Designing a minibinder against a gamma-glutamyl-gamma-aminobutyrate hydrolase family protein

The target is a gamma-glutamyl-gamma-aminobutyrate hydrolase family protein from the DPANN group.

Target sequence: MILIISTCEEKLSELEFVKPIEDIVEKDVEKDFTTKHYSQLTKSDAIKADKLIICGNALKDTQYLGGIEKFSFLKDFEKPVLGICAGMQIIAKIYGSEFVEKTEIGIEYINISDKDVLFDNERASVYQFHKRVVKPSSDFKILAKSDTGTVHAIKHKTKTFYGVLFHPESRHKEIIENFLKI

Starting binder: NIEEMLEELLKWAEDNLLDESAKFVKEVLDDYRKNGSLSKEVKEEMREYADASPFHFKDIILEFVKIALAQ

A model of the two together, with the target as the first chain:
Amino acid sequence: MILIISTCEEKLSELEFVKPIEDIVEKDVEKDFTTKHYSQLTKSDAIKADKLIICGNALKDTQYLGGIEKFSFLKDFEKPVLGICAGMQIIAKIYGSEFVEKTEIGIEYINISDKDVLFDNERASVYQFHKRVVKPSSDFKILAKSDTGTVHAIKHKTKTFYGVLFHPESRHKEIIENFLKI
Amino acid sequence: NIEEMLEELLKWAEDNLLDESAKFVKEVLDDYRKNGSLSKEVKEEMREYADASPFHFKDIILEFVKIALAQ
């Protein structure tokens, strides 16, 4: 069962940041999913999940920043996790990373120095939509950076936890499909 | 109603710094207010705009067009 976690402040935003993820998971005929807003997560939800996807949110959204402690269970979670935009920020923060204010919107090129299982290519044009970037802690290795030096993909060194700062649900949906195969 | 939906779309685009999308939705909203209805041609223009755009506003516009066509 795939647990999809919404971080959006508004239902309208979920059409952009959650629905495309649900659609991708639904096409996999062998996988169930459950979607929950992060504020309504229970311990039972995490226990039942085989994989987590923590979705991104709207550029204006800031409430999730005050709710990061709701994800402290990730310290004890051992199954695969993908964090998208806000989801990457959450995973990174739980493991001691810092945020830097930097607004970046639109198409940008990234260079993938380590494809791992997520990426098919060593360079891609991605859609970015964020006000904060991550300075990863020593718990993560960097998989990709943009030409402007923004860290766009990370992996936890010992857990199957991935973060991407761009939005593959909008552009490069194959990255999500590759994660689901893990 | 359609006007309220367009106002919500416009506010969302503006709040998220999507200036080109906000301009497009505002033009549609102004046309709706002038004419009192949303023509099939304008609905198709919204779909074409969303299909041509690689950014997030696309799915919201396509859902709006779907709802509007059902009326």

All structures and outcomes here are computer predictions, not laboratory measurements.

Step 1. D59N is expected to give a much stronger binder. The binder's D59, in helix 4, lies against target L15 and E16, putting negative charges close together. Asparagine keeps those contacts and adds a hydrogen bond to the backbone of target L15. The new bond and the relief of repulsion probably both help, and this variant becomes the working design.

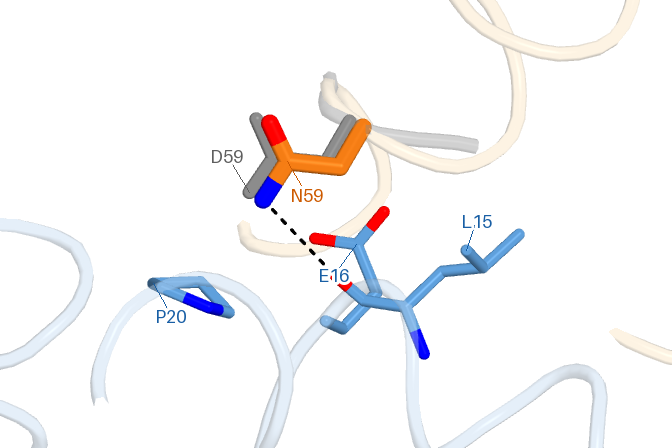
D59N beside target L15, E16 and P20, with the old side chain gray, the new one orange and target residues blue. Each close-up shows one of several predicted models, with close polar atoms joined by dashes; some don't hold up in repeat predictions, and the text doesn't count them.

Step 2. F55V+I60M is predicted to be tolerated, with no real gain. Binder loop position 55 only grazes the target with either side chain. In helix 4, methionine covers target L12, L15 and E16 as isoleucine does, suggesting that either hydrophobic shape fits. The working design stays as it is.

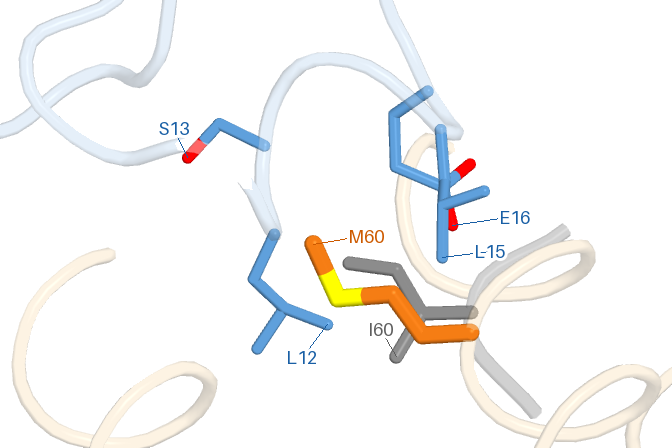
I60M with target L12, S13, L15 and E16.

Step 3. H56E+F57N is expected to reduce affinity sharply. The binder's loop residue H56 nestles among target E16, F17, Y127, H167 and E169, whereas glutamate merely brushes Y127, perhaps repelled by the target's acids. Binder N57 gains a hydrogen bond to target Y127, but binder N59 loses its bond to the target L15 backbone.

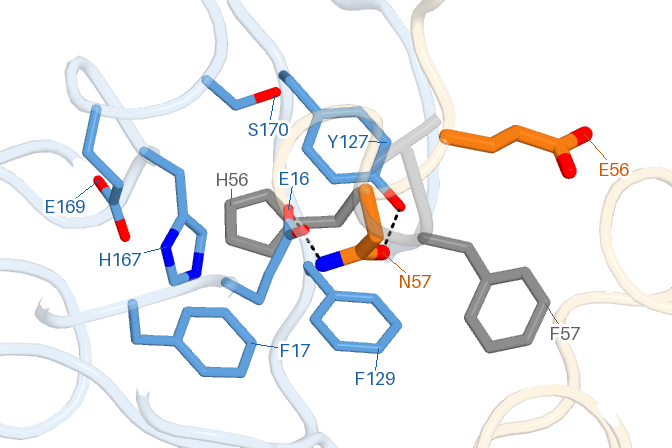
H56E+F57N among target E16, F17, Y127, H167 and E169.

Step 4. E8F+N16W is predicted to be severely damaging. In helix 1, binder E8 rests on target L12, and binder N16 hydrogen-bonds to the backbone of target L59 and K60. The variant cannot be placed reliably, so its contacts are unknown. Bulky tryptophan is plausibly a poor substitute for the small amide, though either change could be responsible.

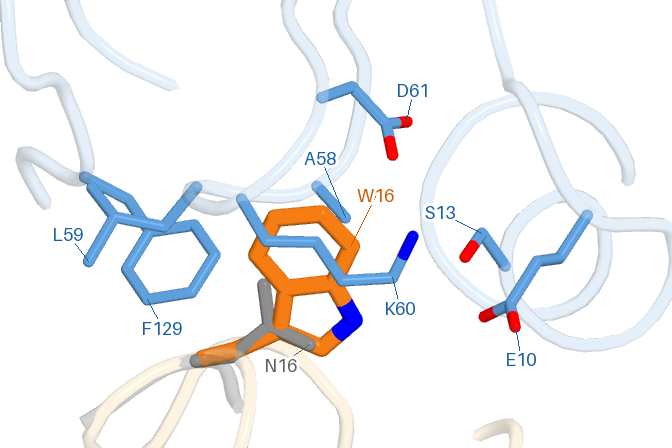
N16W, laid onto the earlier design's pose, near target L59, K60 and F129.

Step 5. N59S+I60T is expected to make a weaker binder. The shorter serine loses both the contact with target L15 and the bond to its backbone. Threonine gains a hydrogen bond to target E16 but brings a polar group beside target L12 and L15, which likely prefer hydrocarbon.

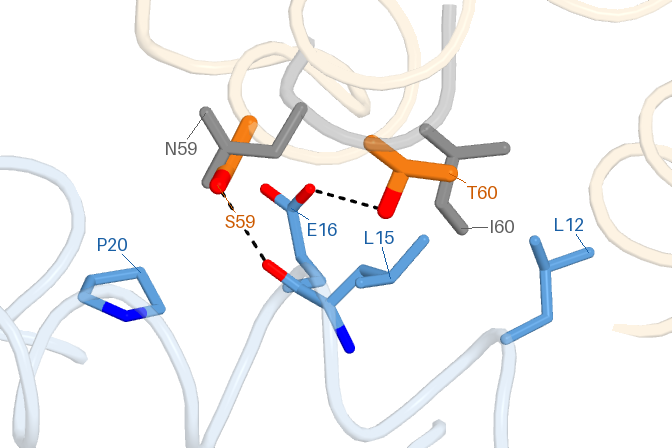
N59S+I60T against target L12, L15, E16 and P20.

Step 6. E20K+F55D is predicted to be advantageous. Binder position 20, in helix 2, has no lasting target contact before or after, and D55 skims target Y127 as phenylalanine did. The benefit may be indirect, since neighboring binder H56 gains a hydrogen bond to target E16 and a backbone hydrogen bond with target Y127. Both changes enter the working design.

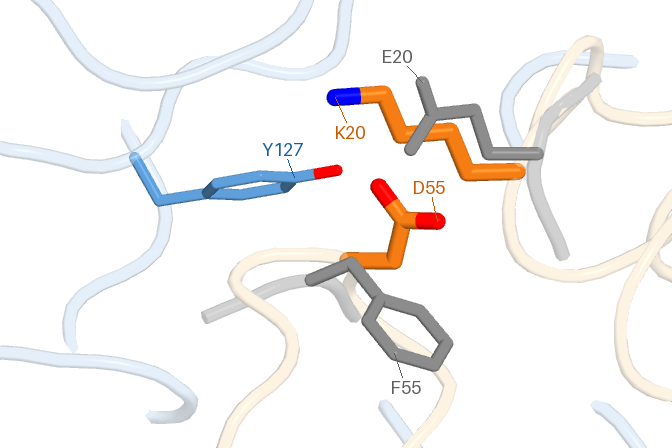
E20K+F55D, shown with target Y127.

Step 7. S39G+E63Y is expected to reduce affinity. Binder loop position 39 stays out of the interface, and in helix 4 tyrosine leans on target L15 just as glutamate does. The contacts do not explain the decline.

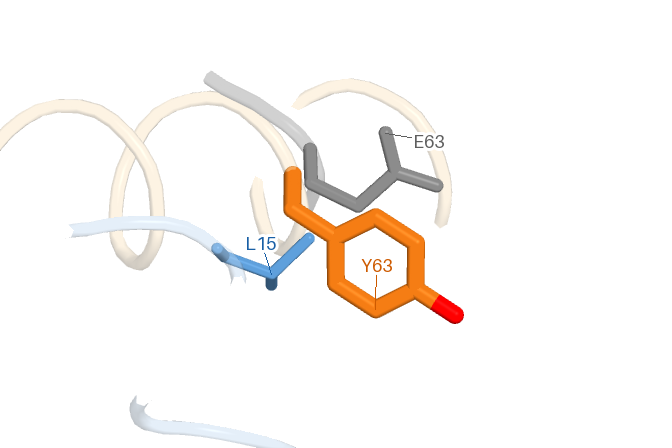
E63Y next to target L15.

Step 8. D15N+L18A is expected to yield a far weaker binder. N15, in binder helix 1, meets target K60 more fully, but alanine no longer reaches target F129, which the binder's loop residue L18 covered. Binder H56 also loses its hold on target E16. Removing hydrophobic contact with the aromatic ring is a likely cost.

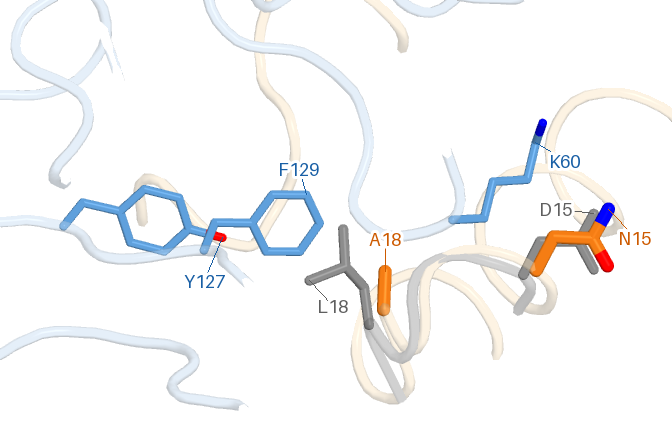
D15N+L18A with target K60, Y127 and F129.

Step 9. E8Q+L17F is predicted to be damaging. The binder's loop residue L17 spans target L59 and I105, while phenylalanine reaches only L59, so a flat ring may suit this spot less well. Binder Q8 also has less contact with target L12, and the effects cannot be separated.

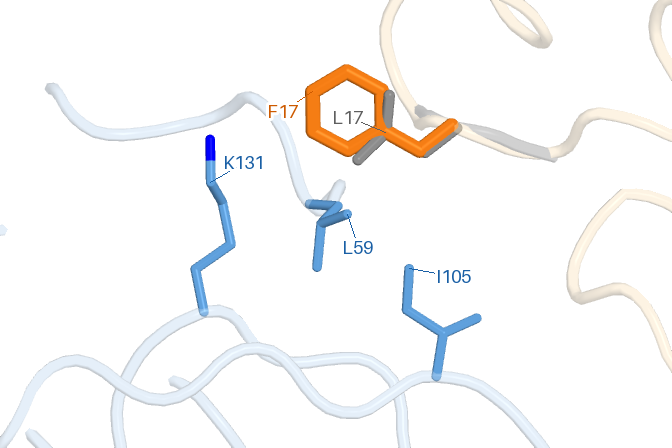
L17F near target L59, I105 and K131.

Step 10. N16Y+L17I is expected to reduce affinity greatly. No dependable binding arrangement emerges. The changes replace both the amide bonded to the backbone of target L59 and K60 and the leucine lying across target L59 and I105, which may undo the grip on that target loop.

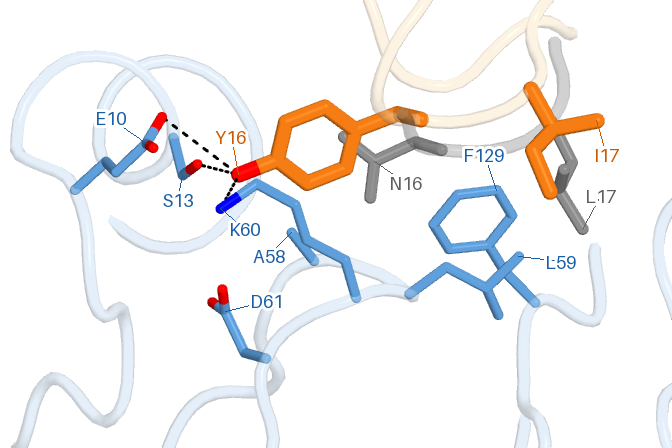
N16Y+L17I with target A58, L59, K60 and F129.

Step 11. E8Q+L18F is predicted to be highly damaging. Phenylalanine still meets target F129, while glutamine retains little contact with target L12. Elsewhere, binder H56 loses its hydrogen bond to target E169, and binder F57 its backbone bond with target E16. The drop exceeds that of step 9, which shares E8Q, hinting that the ring at 18 disturbs the H56 loop.

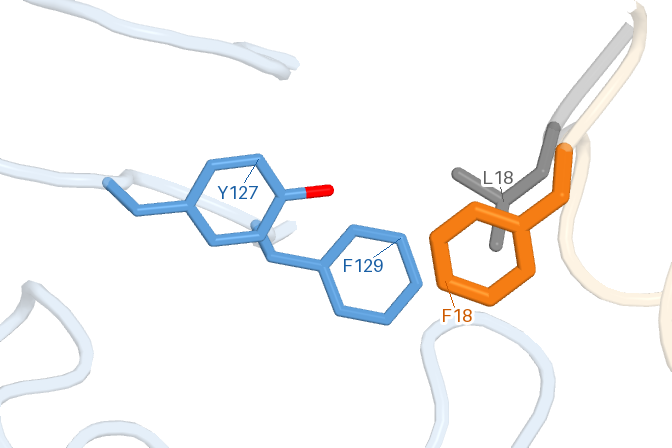
L18F beside target Y127 and F129.

Step 12. With E8S+L18W, a much weaker binder is expected. Serine gives up the contact with target L12. Tryptophan keeps target F129, reaches target F17 and hydrogen-bonds to target Y127, but binder H56 loses its bonds to target E16 and Y127. The large ring seems to win contacts at its neighbors' expense.

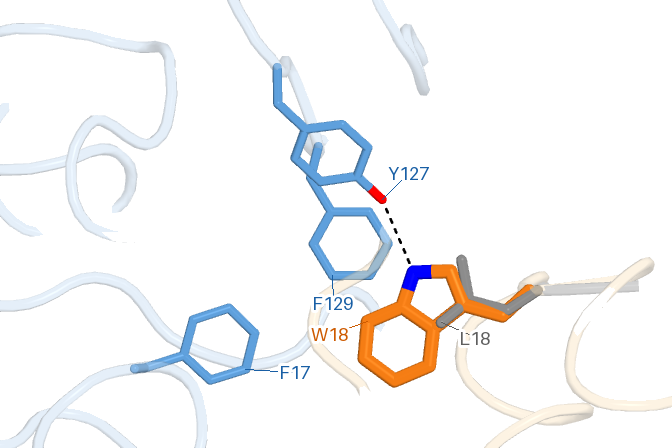
L18W among target F17, Y127 and F129.

Step 13. D15E+F57H is expected to reduce affinity substantially. The longer binder E15 reaches target K60 but brings its charge near target E10. Binder position 57 trades a backbone hydrogen bond with target E16 for contacts with target Y127 and F129, and binder H56 also lets go of E16. Repulsion and a shifted loop could both contribute.

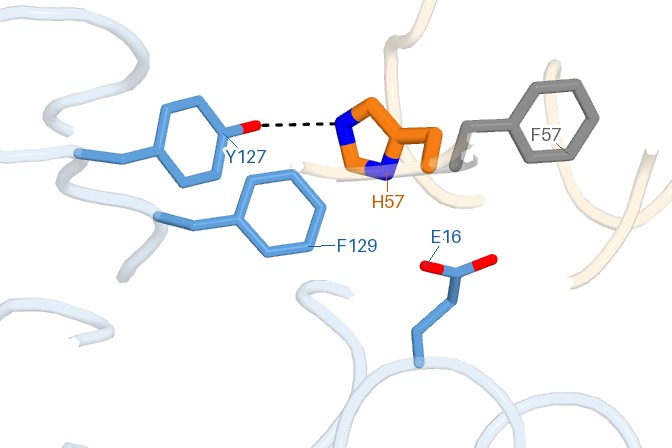
F57H with target E16, Y127 and F129.

Step 14. W12K+S53V is predicted to be very damaging. In helix 1, binder W12 covers target L12, S13 and F17 and hydrogen-bonds to S13, while the binder's loop residue S53 makes no consistent contact. The variant's placement is uncertain, but losing tryptophan's broad surface is the likelier cause.

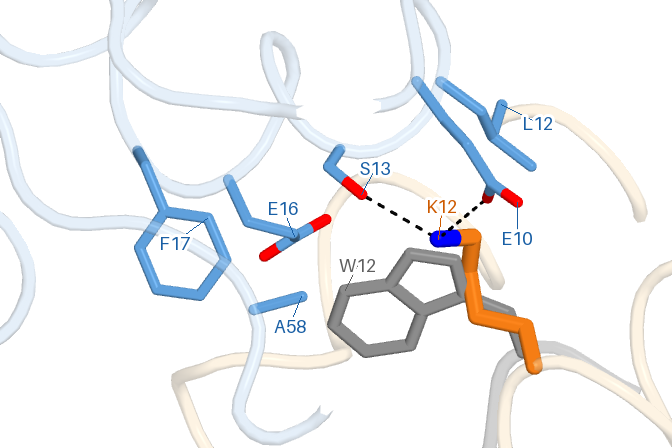
W12K near target L12, S13, E16 and F17.

Step 15. E8L+N16D is expected to produce a far weaker binder. Again the modelled complex is too uncertain to read. Aspartate matches asparagine in size, but its side chain cannot donate a hydrogen bond, which may matter at the backbone of target L59 and K60. The role of E8L, beside target L12, remains unresolved.

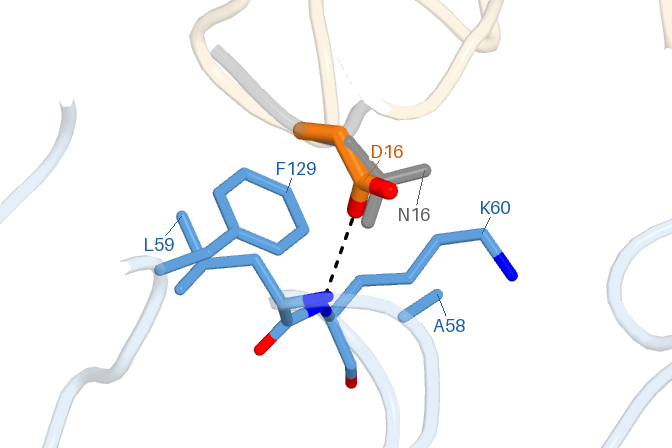
N16D with target A58, L59, K60 and F129.

Step 16. K43L+F57M is expected to enhance affinity. Binder position 43, in helix 3, makes no regular target contact either way. Position 57 goes from a backbone hydrogen bond with target E16 to a light touch, while binder H56 gains contact with target F129. Flexible methionine may let the loop settle, though neither change is tested alone. Both join the working design.

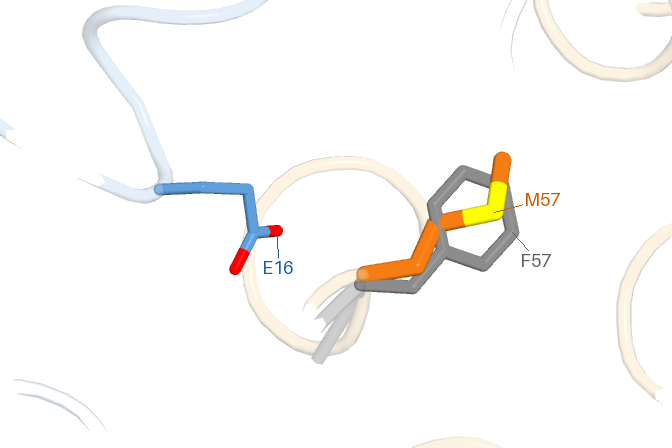
F57M beside target E16.

Step 17. L17N+H56K is predicted to be tolerated, leaving expected affinity about level. Binder N17 keeps target L59 but loses target I105. Lysine fills much of histidine's site, forming a salt bridge with target E169 and hydrogen bonds to target S170 and the E16 backbone. Gains and losses may cancel, and the working design is unchanged.

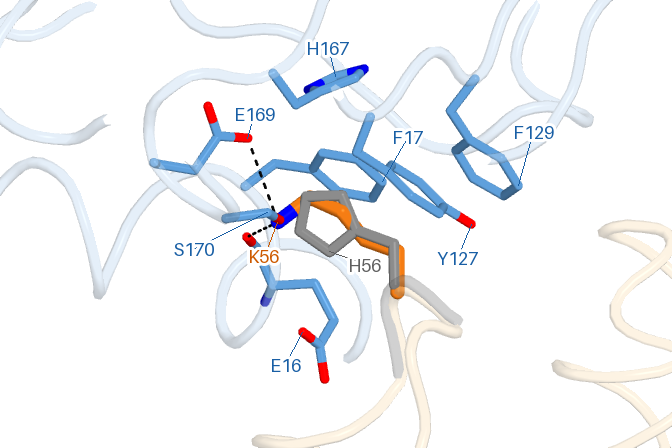
H56K among target E16, Y127, H167, E169 and S170.

Step 18. L18Y+K58R is predicted to be strongly damaging. Tyrosine still contacts target F129, and arginine, in helix 4, preserves the backbone hydrogen bond with target E16. However, binder W12 slips off target E16 and F17, and binder H56 loses its hydrogen bond to target E16. A ring at 18 again appears to unsettle nearby contacts.

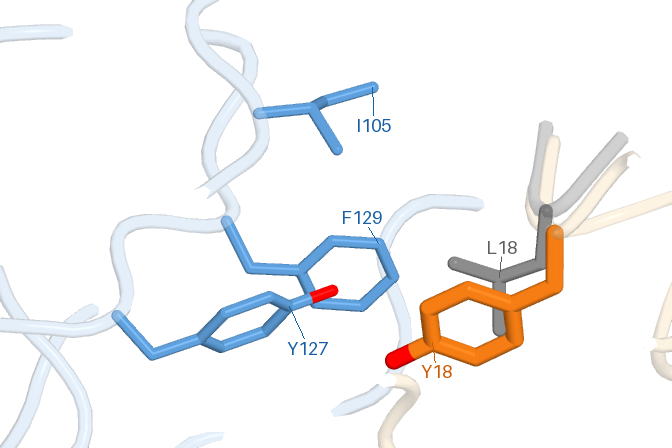
L18Y near target I105, Y127 and F129.

The best design overall carries E20K+K43L+F55D+F57M+D59N, from steps 1, 6 and 16. Its interface is confidently modelled, and it is expected to be a much stronger binder than the starting design.

Final binder: NIEEMLEELLKWAEDNLLDKSAKFVKEVLDDYRKNGSLSKEVLEEMREYADASPDHMKNIILEFVKIALAQ

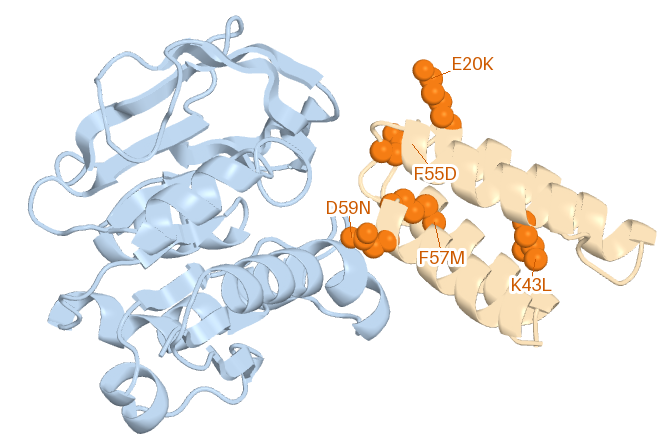
The final complex, with the target pale blue, the binder pale orange and side chains that differ from the start as orange spheres.

Against target L12, L15 and E16, the predictions favor a neutral amide at binder position 59 and a hydrophobic residue, isoleucine or methionine, at 60. Between target E16 and E169, they favor histidine at binder position 56, with lysine a possible alternative. The binder's other anchors appear to be the broad W12 over target L12, S13 and F17, the N16 amide against the backbone of target L59 and K60, and leucines at 17 and 18 against target L59, I105 and F129.

The predictions argue against acids at binder positions 56 and 59, small polar residues at 59 and 60 together, replacing W12 or N16, and alanine or aromatic rings at 18. Extra contacts seem not to pay when they loosen binder H56. Only D59N is tested alone, so the other preferences are inferences from paired changes.